# Nanobody substitutions against holo-[acyl-carrier protein] synthase

The nanobody covered a largely helical surface of holo-[acyl-carrier protein] synthase from Actinophytocola oryzae, where aromatic and aliphatic side chains lay among arginines and adjoining loops. All structures and binding outcomes here were computed, and none was measured in an assay.

Target sequence: MDLMSVSRFAKVAAHKRYRTVVFTAAELAEADTMAEPRYTERLAGRFCAKEAVAKALGRGFGQGLSWRDIEVTSDRWGAPTVALHRGARRVADESGVRSVELSVTHQSDLVVCVATALTEERS

Starting nanobody sequence: QVQLQESGGGLVQAGGSLRLSCAASGNTDDIFMSGWYRQAPGKEREFVASINVFDNIDYADSVKGRFTISRDNAKNTVYLQMNSLKPEDTAVYYCAVFVADEDAPYGYPIYWGQGTQVTVSS

This is the structural model for those sequences.
């Protein structure tokens, strides 16, 4: 589980260079379809989700993970979905993780993210 | 380019404390995350702690509650306060910084310091 202040996130994310390090082009393009405050809330939610996924994989960023290797986008129903690329896929494979399920909740200035790793051997 | 200099290592008895410093120089404006790693003889380098520009802090489970990472942006310096030290904390401690690079669409450049030895006697 991870917790994020949207307003604190917004102060740092105002800088383009930090947005491009954290978010994939797809994530930014999705957020760019939204007006404030939803633009900032969406990016804060995506960042919170990436942190939660990293915890579920048992690794910190800089331990074979980078933020852009964990891509979080919406399906057609608006639910968050997780795609693991490059280093994140390798970390998941080394840990026996098949997939990661994500739940994101917003309350006022806070985002709460829970990620659950599903392993190959679960039946 | 970023150059890193660790300091503050040494010999300490179990239960003691040390404070490590990592001073960054050069092109420091794009540092996105700073962290501490350690490598004991015969083991792989392992993560200890990190702090990023969003003030998110992460610790390895083995050091939670004993170690505290902090930074002073005016000095371009990151600190690791190590309390309640144990013999298993003996290692070379490395500072690392992760730099935003618009030309690196996957991952980001990492710059490492030379390392500082921490030895905890029992």
């Amino acid at each position: 589980m991870d917790l994020m202040s949207v307003s604190r996130f917004a102060k740092v994310a105002a800088h383009k260079r930090y947005r491009t390090v954290v978010f994939t082009a797809a994530e930014l393009a999705e957020a760019d379809t939204m007006a404030e405050p939803r633009y900032t809330e969406r990016l804060a939610g995506r960042f919170c989700a990436k942190e939660a996924v990293a915890k579920a994989l048992g690794r910190g960023f800089g331990q074979g993970l980078s933020w852009r290797d964990i891509e979080v986008t919406s399906d057609r129903w608006g639910a968050p979905t997780v795609a693991l690329h490059r280093g994140a896929r390798r970390v998941a494979d080394e840990s026996g993780v098949r997939s990661v399920e994500l739940s994101v909740t917003h309350q006022s200035d806070l985002v709460v993210c829970v990620a659950t790793a599903l392993t190959e051997e679960r039946s | 380019q970023v150059q890193l200099q660790e300091s503050g290592g040494g010999l300490v008895q179990a239960g003691g404390s040390l404070r490590l410093s990592c001073a960054a120089s050069g092109n420091t404006d794009d540092i996105f995350m700073s962290g501490w790693y350690r490598q004991a003889p015969g083991k792989e380098r392992e993560f200890v702690a990190s702090i990023n520009v969003f003030d998110n802090i992460d610790y390895a489970d083995s050091v939670k509650g004993r170690f505290t990472i902090s930074r002073d942006n005016a000095k371009n310096t990151v600190y690791l306060q190590m309390n309640s030290l144990k013999p298993e904390d003996t290692a070379v401690y490395y500072c690392a910084v992760f730099v935003a690079d618009e030309d690196a669409p996957y991952g980001y450049p990492i710059y490492w310091g030379q390392g500082t030895q921490v030895t905890v006697s029992s």

Residues are numbered sequentially along each chain, not by an antibody scheme. Every substitution was in the nanobody, and each design was compared with the baseline, the best design up to that point.

## Design 1

Changing asparagine 52 to aspartate in CDR2 left predicted binding essentially unchanged. Asn52 had only grazed target Phe47, Glu51 and Trp67. Aspartate put a negative charge near Glu51, normally an unfavorable pairing, at no evident cost. The starting sequence remained the baseline.

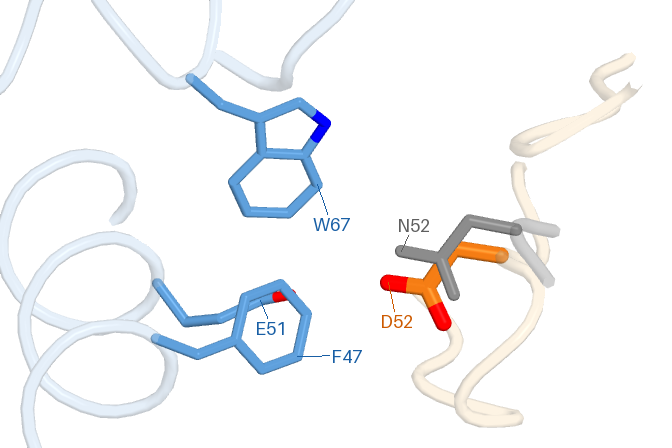
Asparagine 52 to aspartate near target Phe47, Glu51 and Trp67, with the old side chain gray, the new one orange and target residues blue. Only one of the repeated predictions is pictured each time, with dashes for its possible hydrogen bonds; only those that persist from model to model count as bonds in the text.

## Design 2

With phenylalanine 98 to isoleucine in CDR3, predicted affinity fell. Phe98 had rested against target Gly62, whereas the variant could not be placed confidently on the target. Glycine leaves its backbone exposed, and a flat ring may cover it better than a branched chain. Phe98 was kept.

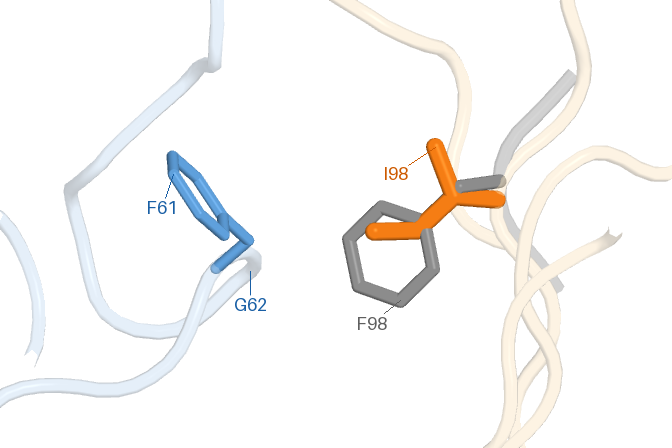
Phenylalanine 98 to isoleucine, with target Phe61 and Gly62.

## Design 3

Valine 53 to isoleucine and asparagine 56 to methionine, both in CDR2, made little difference to predicted affinity. Position 53 exchanged its contact with target Val12 for one with Tyr18. Met56 packed against target Met4, Phe47 and Glu51, which asparagine had hardly reached. The added packing brought no net benefit, and neither substitution was retained.

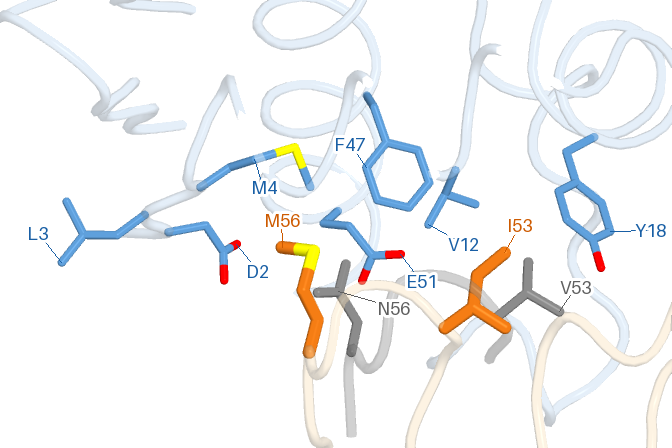
Valine 53 to isoleucine and asparagine 56 to methionine, with target Met4, Val12, Tyr18, Phe47 and Glu51.

## Design 4

After phenylalanine 32 to isoleucine in CDR1 and valine 53 to methionine, predicted binding was about the same. Ile32 kept the ring's contacts with target Tyr18 and Trp67 but lost Val21 and Val22. Met53 reached target Tyr18 as well as Val12, possibly offsetting that loss. The baseline stayed as it was.

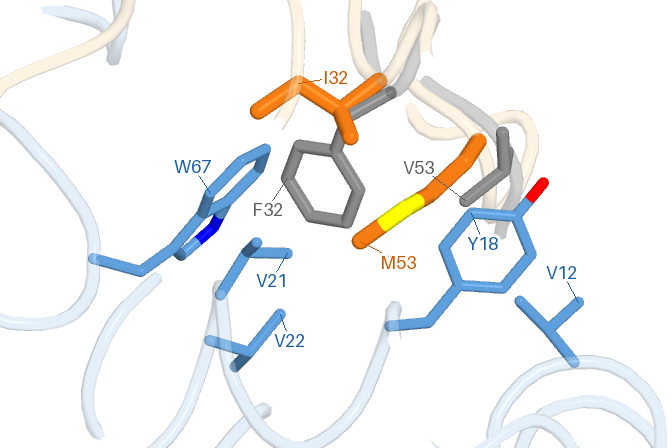
Phenylalanine 32 to isoleucine and valine 53 to methionine, with target Val12, Tyr18, Val21, Val22 and Trp67.

## Design 5

Aspartate 55 to tyrosine and asparagine 56 to serine, both in CDR2, raised predicted affinity. Tyr55 gave up a salt bridge to target Arg8, while Ser56 donated a hydrogen bond to target Glu51 and nanobody Asn52 settled against target Trp67. A hydroxyl suits a carboxylate partner and may explain the gain, although it was not tested alone. This design became the baseline.

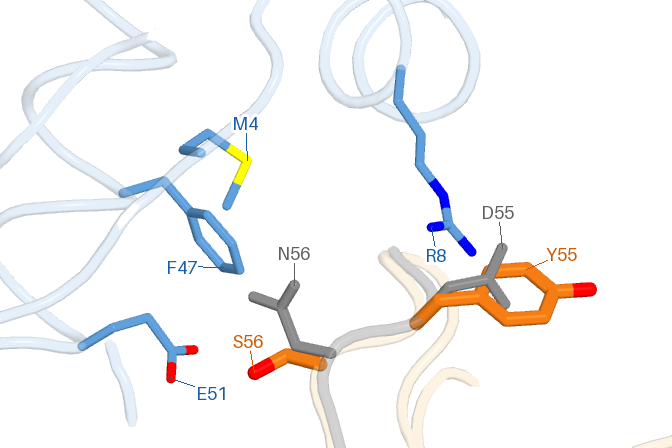
Aspartate 55 to tyrosine and asparagine 56 to serine, with target Met4, Arg8, Phe47 and Glu51.

## Design 6

Tyrosine 55 to aspartate was combined with glutamate 102 to proline and proline 109 to lysine in CDR3, and predicted affinity increased greatly. Asp55 restored the salt bridge to target Arg8. Pro102 packed against target Arg17 and Thr20, which glutamate had only brushed, and may have stiffened the loop. Position 109 made no lasting target contact before or after. Nanobody Asp58 and Tyr108 gained hydrogen bonds to target Gln63 and Ser66, respectively, though some contacts elsewhere were lost. The three substitutions, whose effects could not be separated, were carried forward.

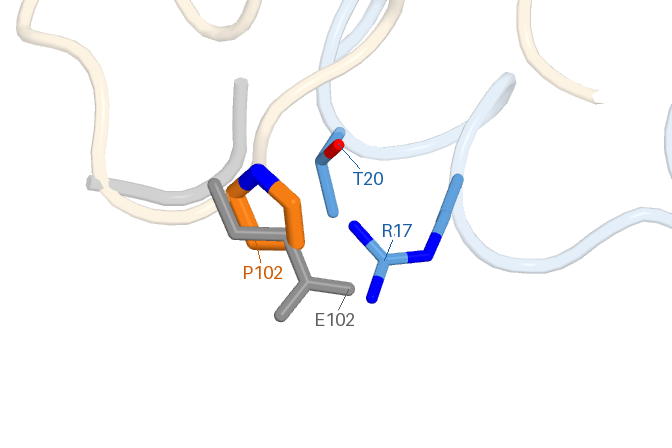
Glutamate 102 to proline, with target Arg17 and Thr20.

## Design 7

Asparagine 52 to aspartate, made on the new baseline, improved predicted binding. Asparagine had lightly touched target Glu51 and Trp67, and aspartate again placed like charges together at Glu51, so the local contacts did not explain the gain. A new backbone hydrogen bond from nanobody Ala100 to target Arg17 suggested an indirect effect. Neutral in design 1, the substitution evidently depended on its background, and it joined the baseline.

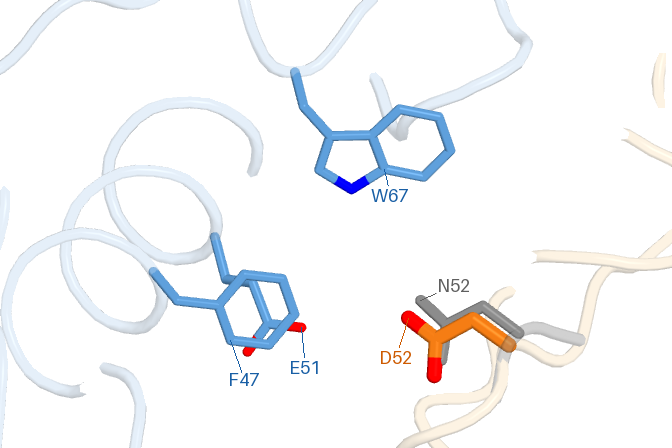
Asparagine 52 to aspartate, with target Phe47, Glu51 and Trp67.

## Design 8

Aspartate 29 to asparagine in CDR1 left predicted affinity about level. Both residues made a backbone hydrogen bond to target Tyr18, so the charge appeared dispensable. The substitution was not adopted.

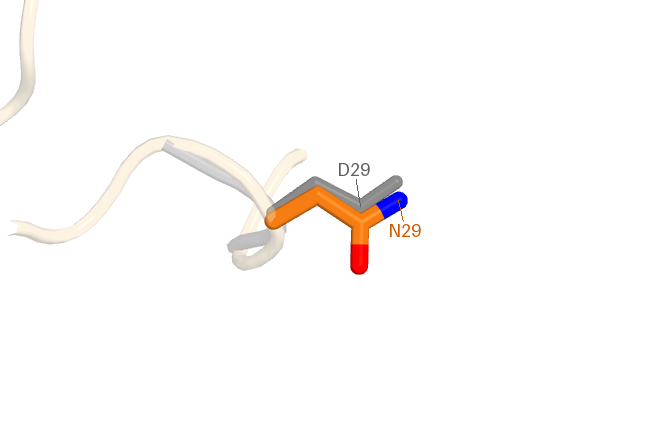
Aspartate 29 to asparagine, with no target residue near enough to be drawn.

## Design 9

With aspartate 55 to tyrosine and alanine 100 to proline in CDR3, predicted affinity fell sharply. The salt bridge to target Arg8 disappeared. Pro100 extended alanine's packing from target Arg17 to Tyr18 and Val21 but lost the backbone hydrogen bond to Arg17; proline has no amide hydrogen and restricts backbone shape. Since design 5 had accommodated Tyr55, proline was the likelier cause, though unproven. Both were discarded.

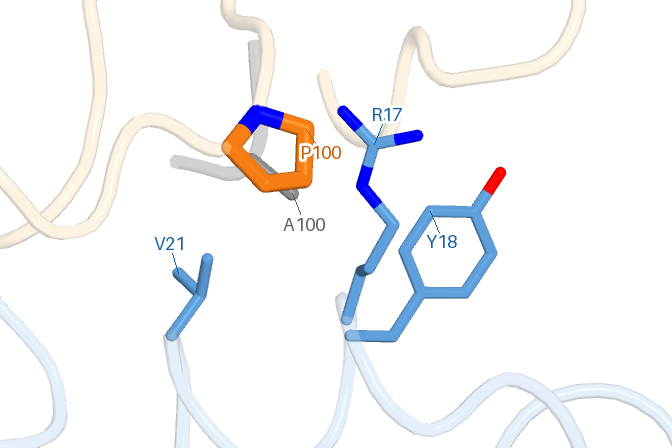
Alanine 100 to proline, with target Arg17, Tyr18 and Val21.

## Design 10

Phenylalanine 54 to leucine and aspartate 58 to glycine in CDR2, together with glycine 107 to asparagine in CDR3, reduced predicted binding. Leu54 kept contacts with target Phe9, Val12 and Phe47 and added Met4 and Arg8. Asn107 hydrogen-bonded to the backbone of target Thr20, which glycine had scarcely touched. Gly58, however, lost the hydrogen bond to target Gln63, and nanobody Val53 and Pro102 lost packing. These losses may have outweighed the gains, and the baseline was retained.

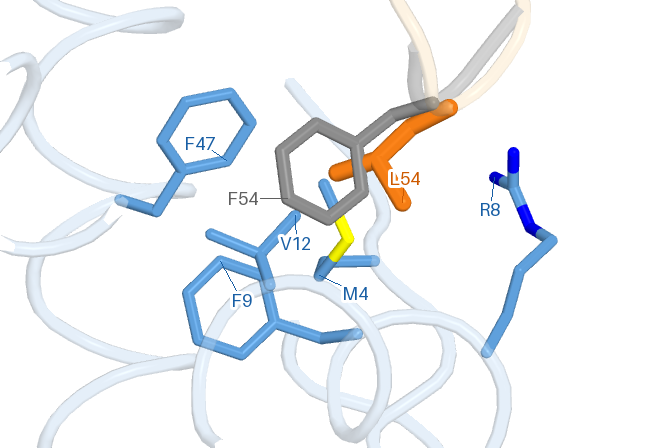
Phenylalanine 54 to leucine, with target Met4, Arg8, Phe9, Val12 and Phe47.

## Design 11

For phenylalanine 32 to aspartate with tyrosine 106 to leucine in CDR3, predicted affinity was far lower. Phe32 had filled the target patch of Tyr18, Val21, Val22 and Trp67, and Tyr106 had lain against target Ser66 and Arg86. No reliable binding arrangement emerged. Burying a carboxylate in that hydrophobic patch was probably costly, although leucine may have contributed. Neither was kept.

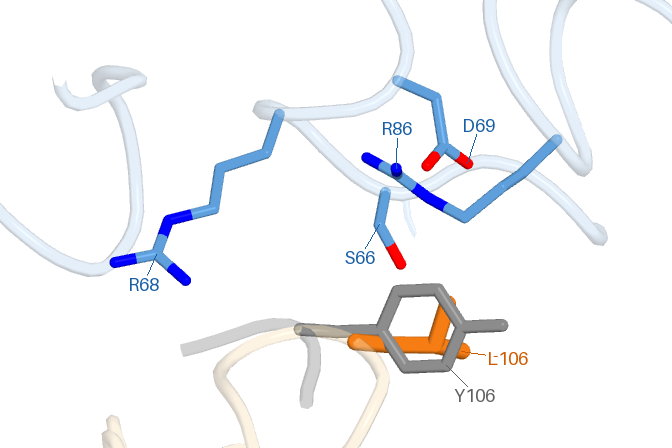
Tyrosine 106 to leucine, overlaid on the baseline pose, with target Ser66, Arg68, Asp69 and Arg86.

## Design 12

Aspartate 58 to methionine decreased predicted affinity. A hydrogen bond to target Gln63 gave way to packing against Ala54, Lys55 and Phe61. Nanobody framework residues Tyr37 and Phe47 switched partners along the target loop, and nanobody Ala100 lost its bond to target Arg17. As in design 10, the polar contact appeared hard to replace, and Asp58 stayed.

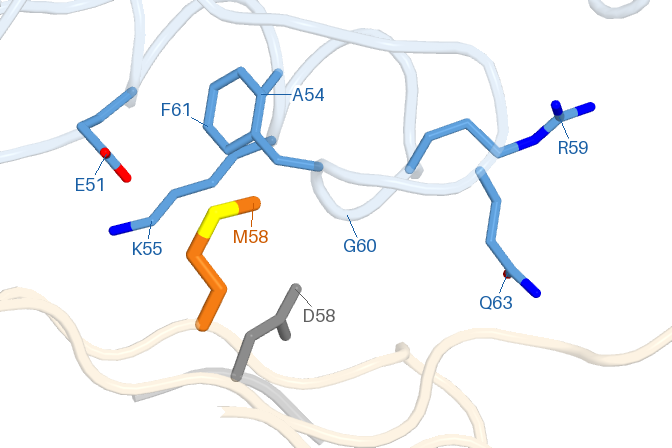
Aspartate 58 to methionine, with target Ala54, Lys55, Phe61 and Gln63.

## Design 13

With aspartate 29 to glycine, predicted binding was virtually unchanged. The backbone hydrogen bond to target Tyr18 gave way to slight contact with His15 and Tyr18, suggesting that even this bond mattered little. The baseline was not altered.

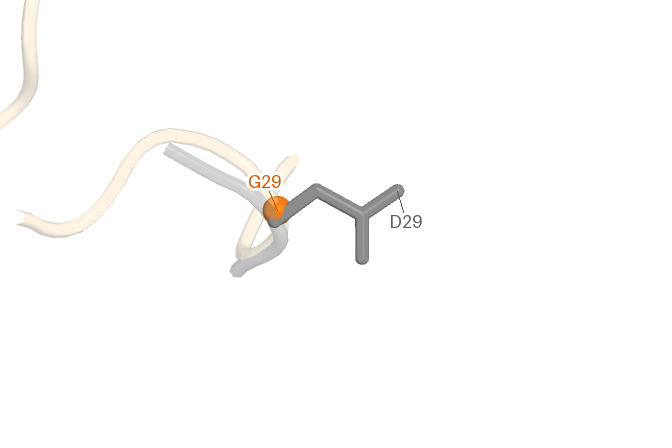
Aspartate 29 to glycine, with no target residue within drawing range.

## Design 14

Aspartate 52 to threonine lowered predicted affinity steeply. Threonine removed the like-charge pairing with target Glu51 and packed against Trp67, changes that did not explain the fall. Nanobody Phe32, Asp58 and Pro102 lost contacts with target Val22, Gln63 and Thr20, respectively, so the branched side chain may have shifted the loops. Asp52 was retained.

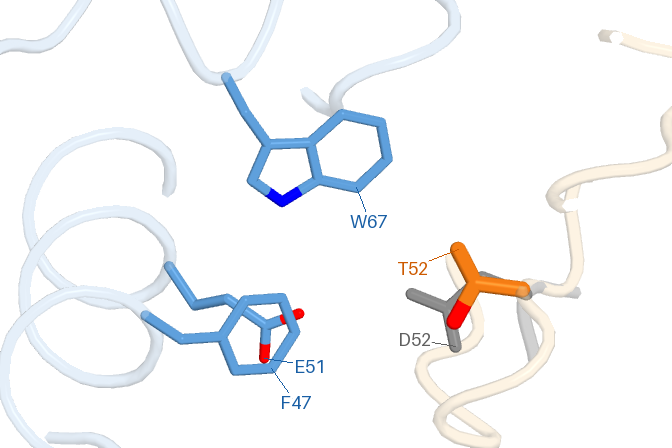
Aspartate 52 to threonine, with target Phe47, Glu51 and Trp67.

## Design 15

When isoleucine 31 to tryptophan in CDR1 accompanied phenylalanine 32 to isoleucine and phenylalanine 54 to aspartate, predicted binding was greatly reduced. The model gave no dependable placement. Ile31 had bonded through its backbone to target Tyr18, and both phenylalanines had occupied hydrophobic patches. Ile32 was tolerated in design 4, casting more suspicion on bulky Trp31 or on charged Asp54 facing target Phe9, Val12 and Phe47. None was carried forward.

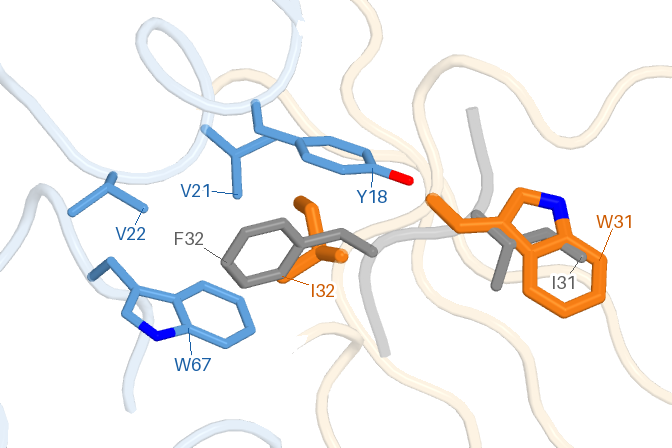
Isoleucine 31 to tryptophan and phenylalanine 32 to isoleucine, overlaid on the baseline pose, with target Tyr18, Val21, Val22 and Trp67.

## Design 16

Methionine 33 to tyrosine in CDR1 caused a large fall in predicted affinity. Tyrosine kept the contact with target Trp67 and added Phe61, but nanobody Asp30, Ile31 and Phe32 lost interactions with target His15, Tyr18 and Val22, respectively. The rigid ring may have displaced CDR1 where flexible methionine had fitted. Met33 was kept.

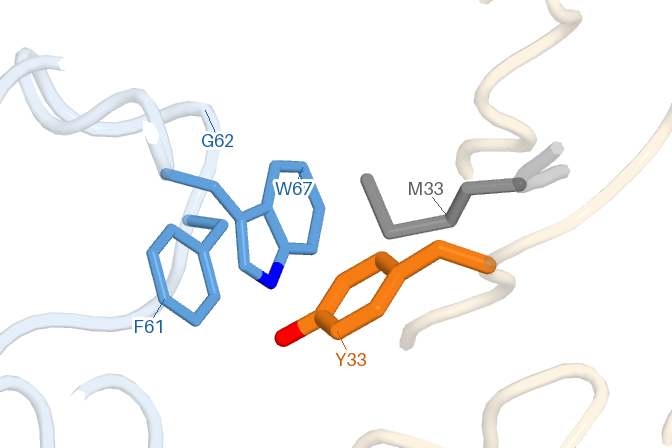
Methionine 33 to tyrosine, with target Phe61, Gly62 and Trp67.

## Design 17

With aspartate 30 to leucine in CDR1 and alanine 100 to proline, predicted affinity was much lower. Leu30 still touched target Arg17 but could form neither the salt bridge to it nor the hydrogen bond to His15. Pro100 again traded the backbone bond to target Arg17 for wider packing. Either loss of polar contact could have been responsible, and both substitutions were discarded.

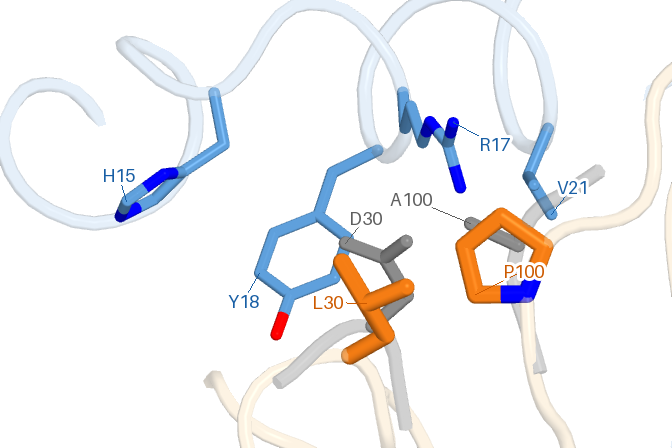
Aspartate 30 to leucine and alanine 100 to proline, with target His15, Arg17, Tyr18 and Val21.

## Final design and target preferences

Design 7 was the best overall, with a confidently modelled interface and far higher predicted affinity than the start. It carried asparagine 52 to aspartate, asparagine 56 to serine, glutamate 102 to proline and proline 109 to lysine.

Final nanobody sequence: QVQLQESGGGLVQAGGSLRLSCAASGNTDDIFMSGWYRQAPGKEREFVASIDVFDSIDYADSVKGRFTISRDNAKNTVYLQMNSLKPEDTAVYYCAVFVADPDAPYGYKIYWGQGTQVTVSS

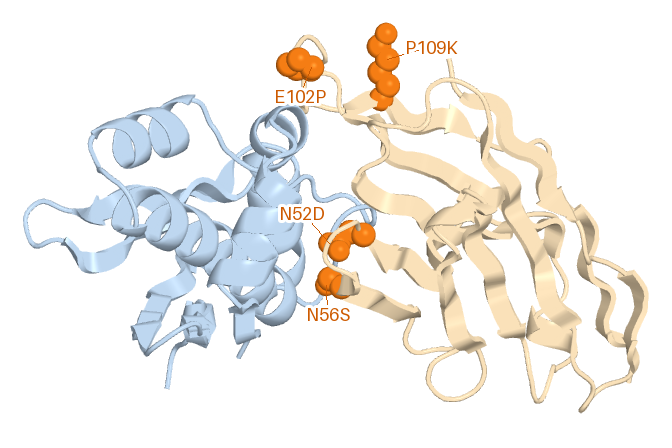
The final complex, with the target pale blue, the nanobody pale orange and side chains differing from the start as orange spheres.

The predictions favored hydrophobic nanobody residues at 32, against target Tyr18, Val21, Val22 and Trp67, and at 54, against target Phe9, Val12 and Phe47. Flexible Met33 suited target Trp67, and aromatic Phe98 suited target Gly62. Around this core, the favored design paired Asp30 with target His15 and Arg17, Asp55 with target Arg8, Ser56 with target Glu51, and Asp58 with target Gln63. Nanobody Ala100 and Pro102 lay against target Arg17, and Tyr106 and Tyr108 against target Ser66. Aspartate was preferred at 52 despite the neighboring charge, while position 29 was permissive.

The predictions argued against tyrosine at 33, threonine at 52, methionine at 58 and isoleucine at 98. Charge at 32 or 54, proline at 100 and loss of Asp30 also appeared unfavorable, though only in combination with other substitutions. Extra packing was not favored when it came at the expense of the surrounding polar contacts.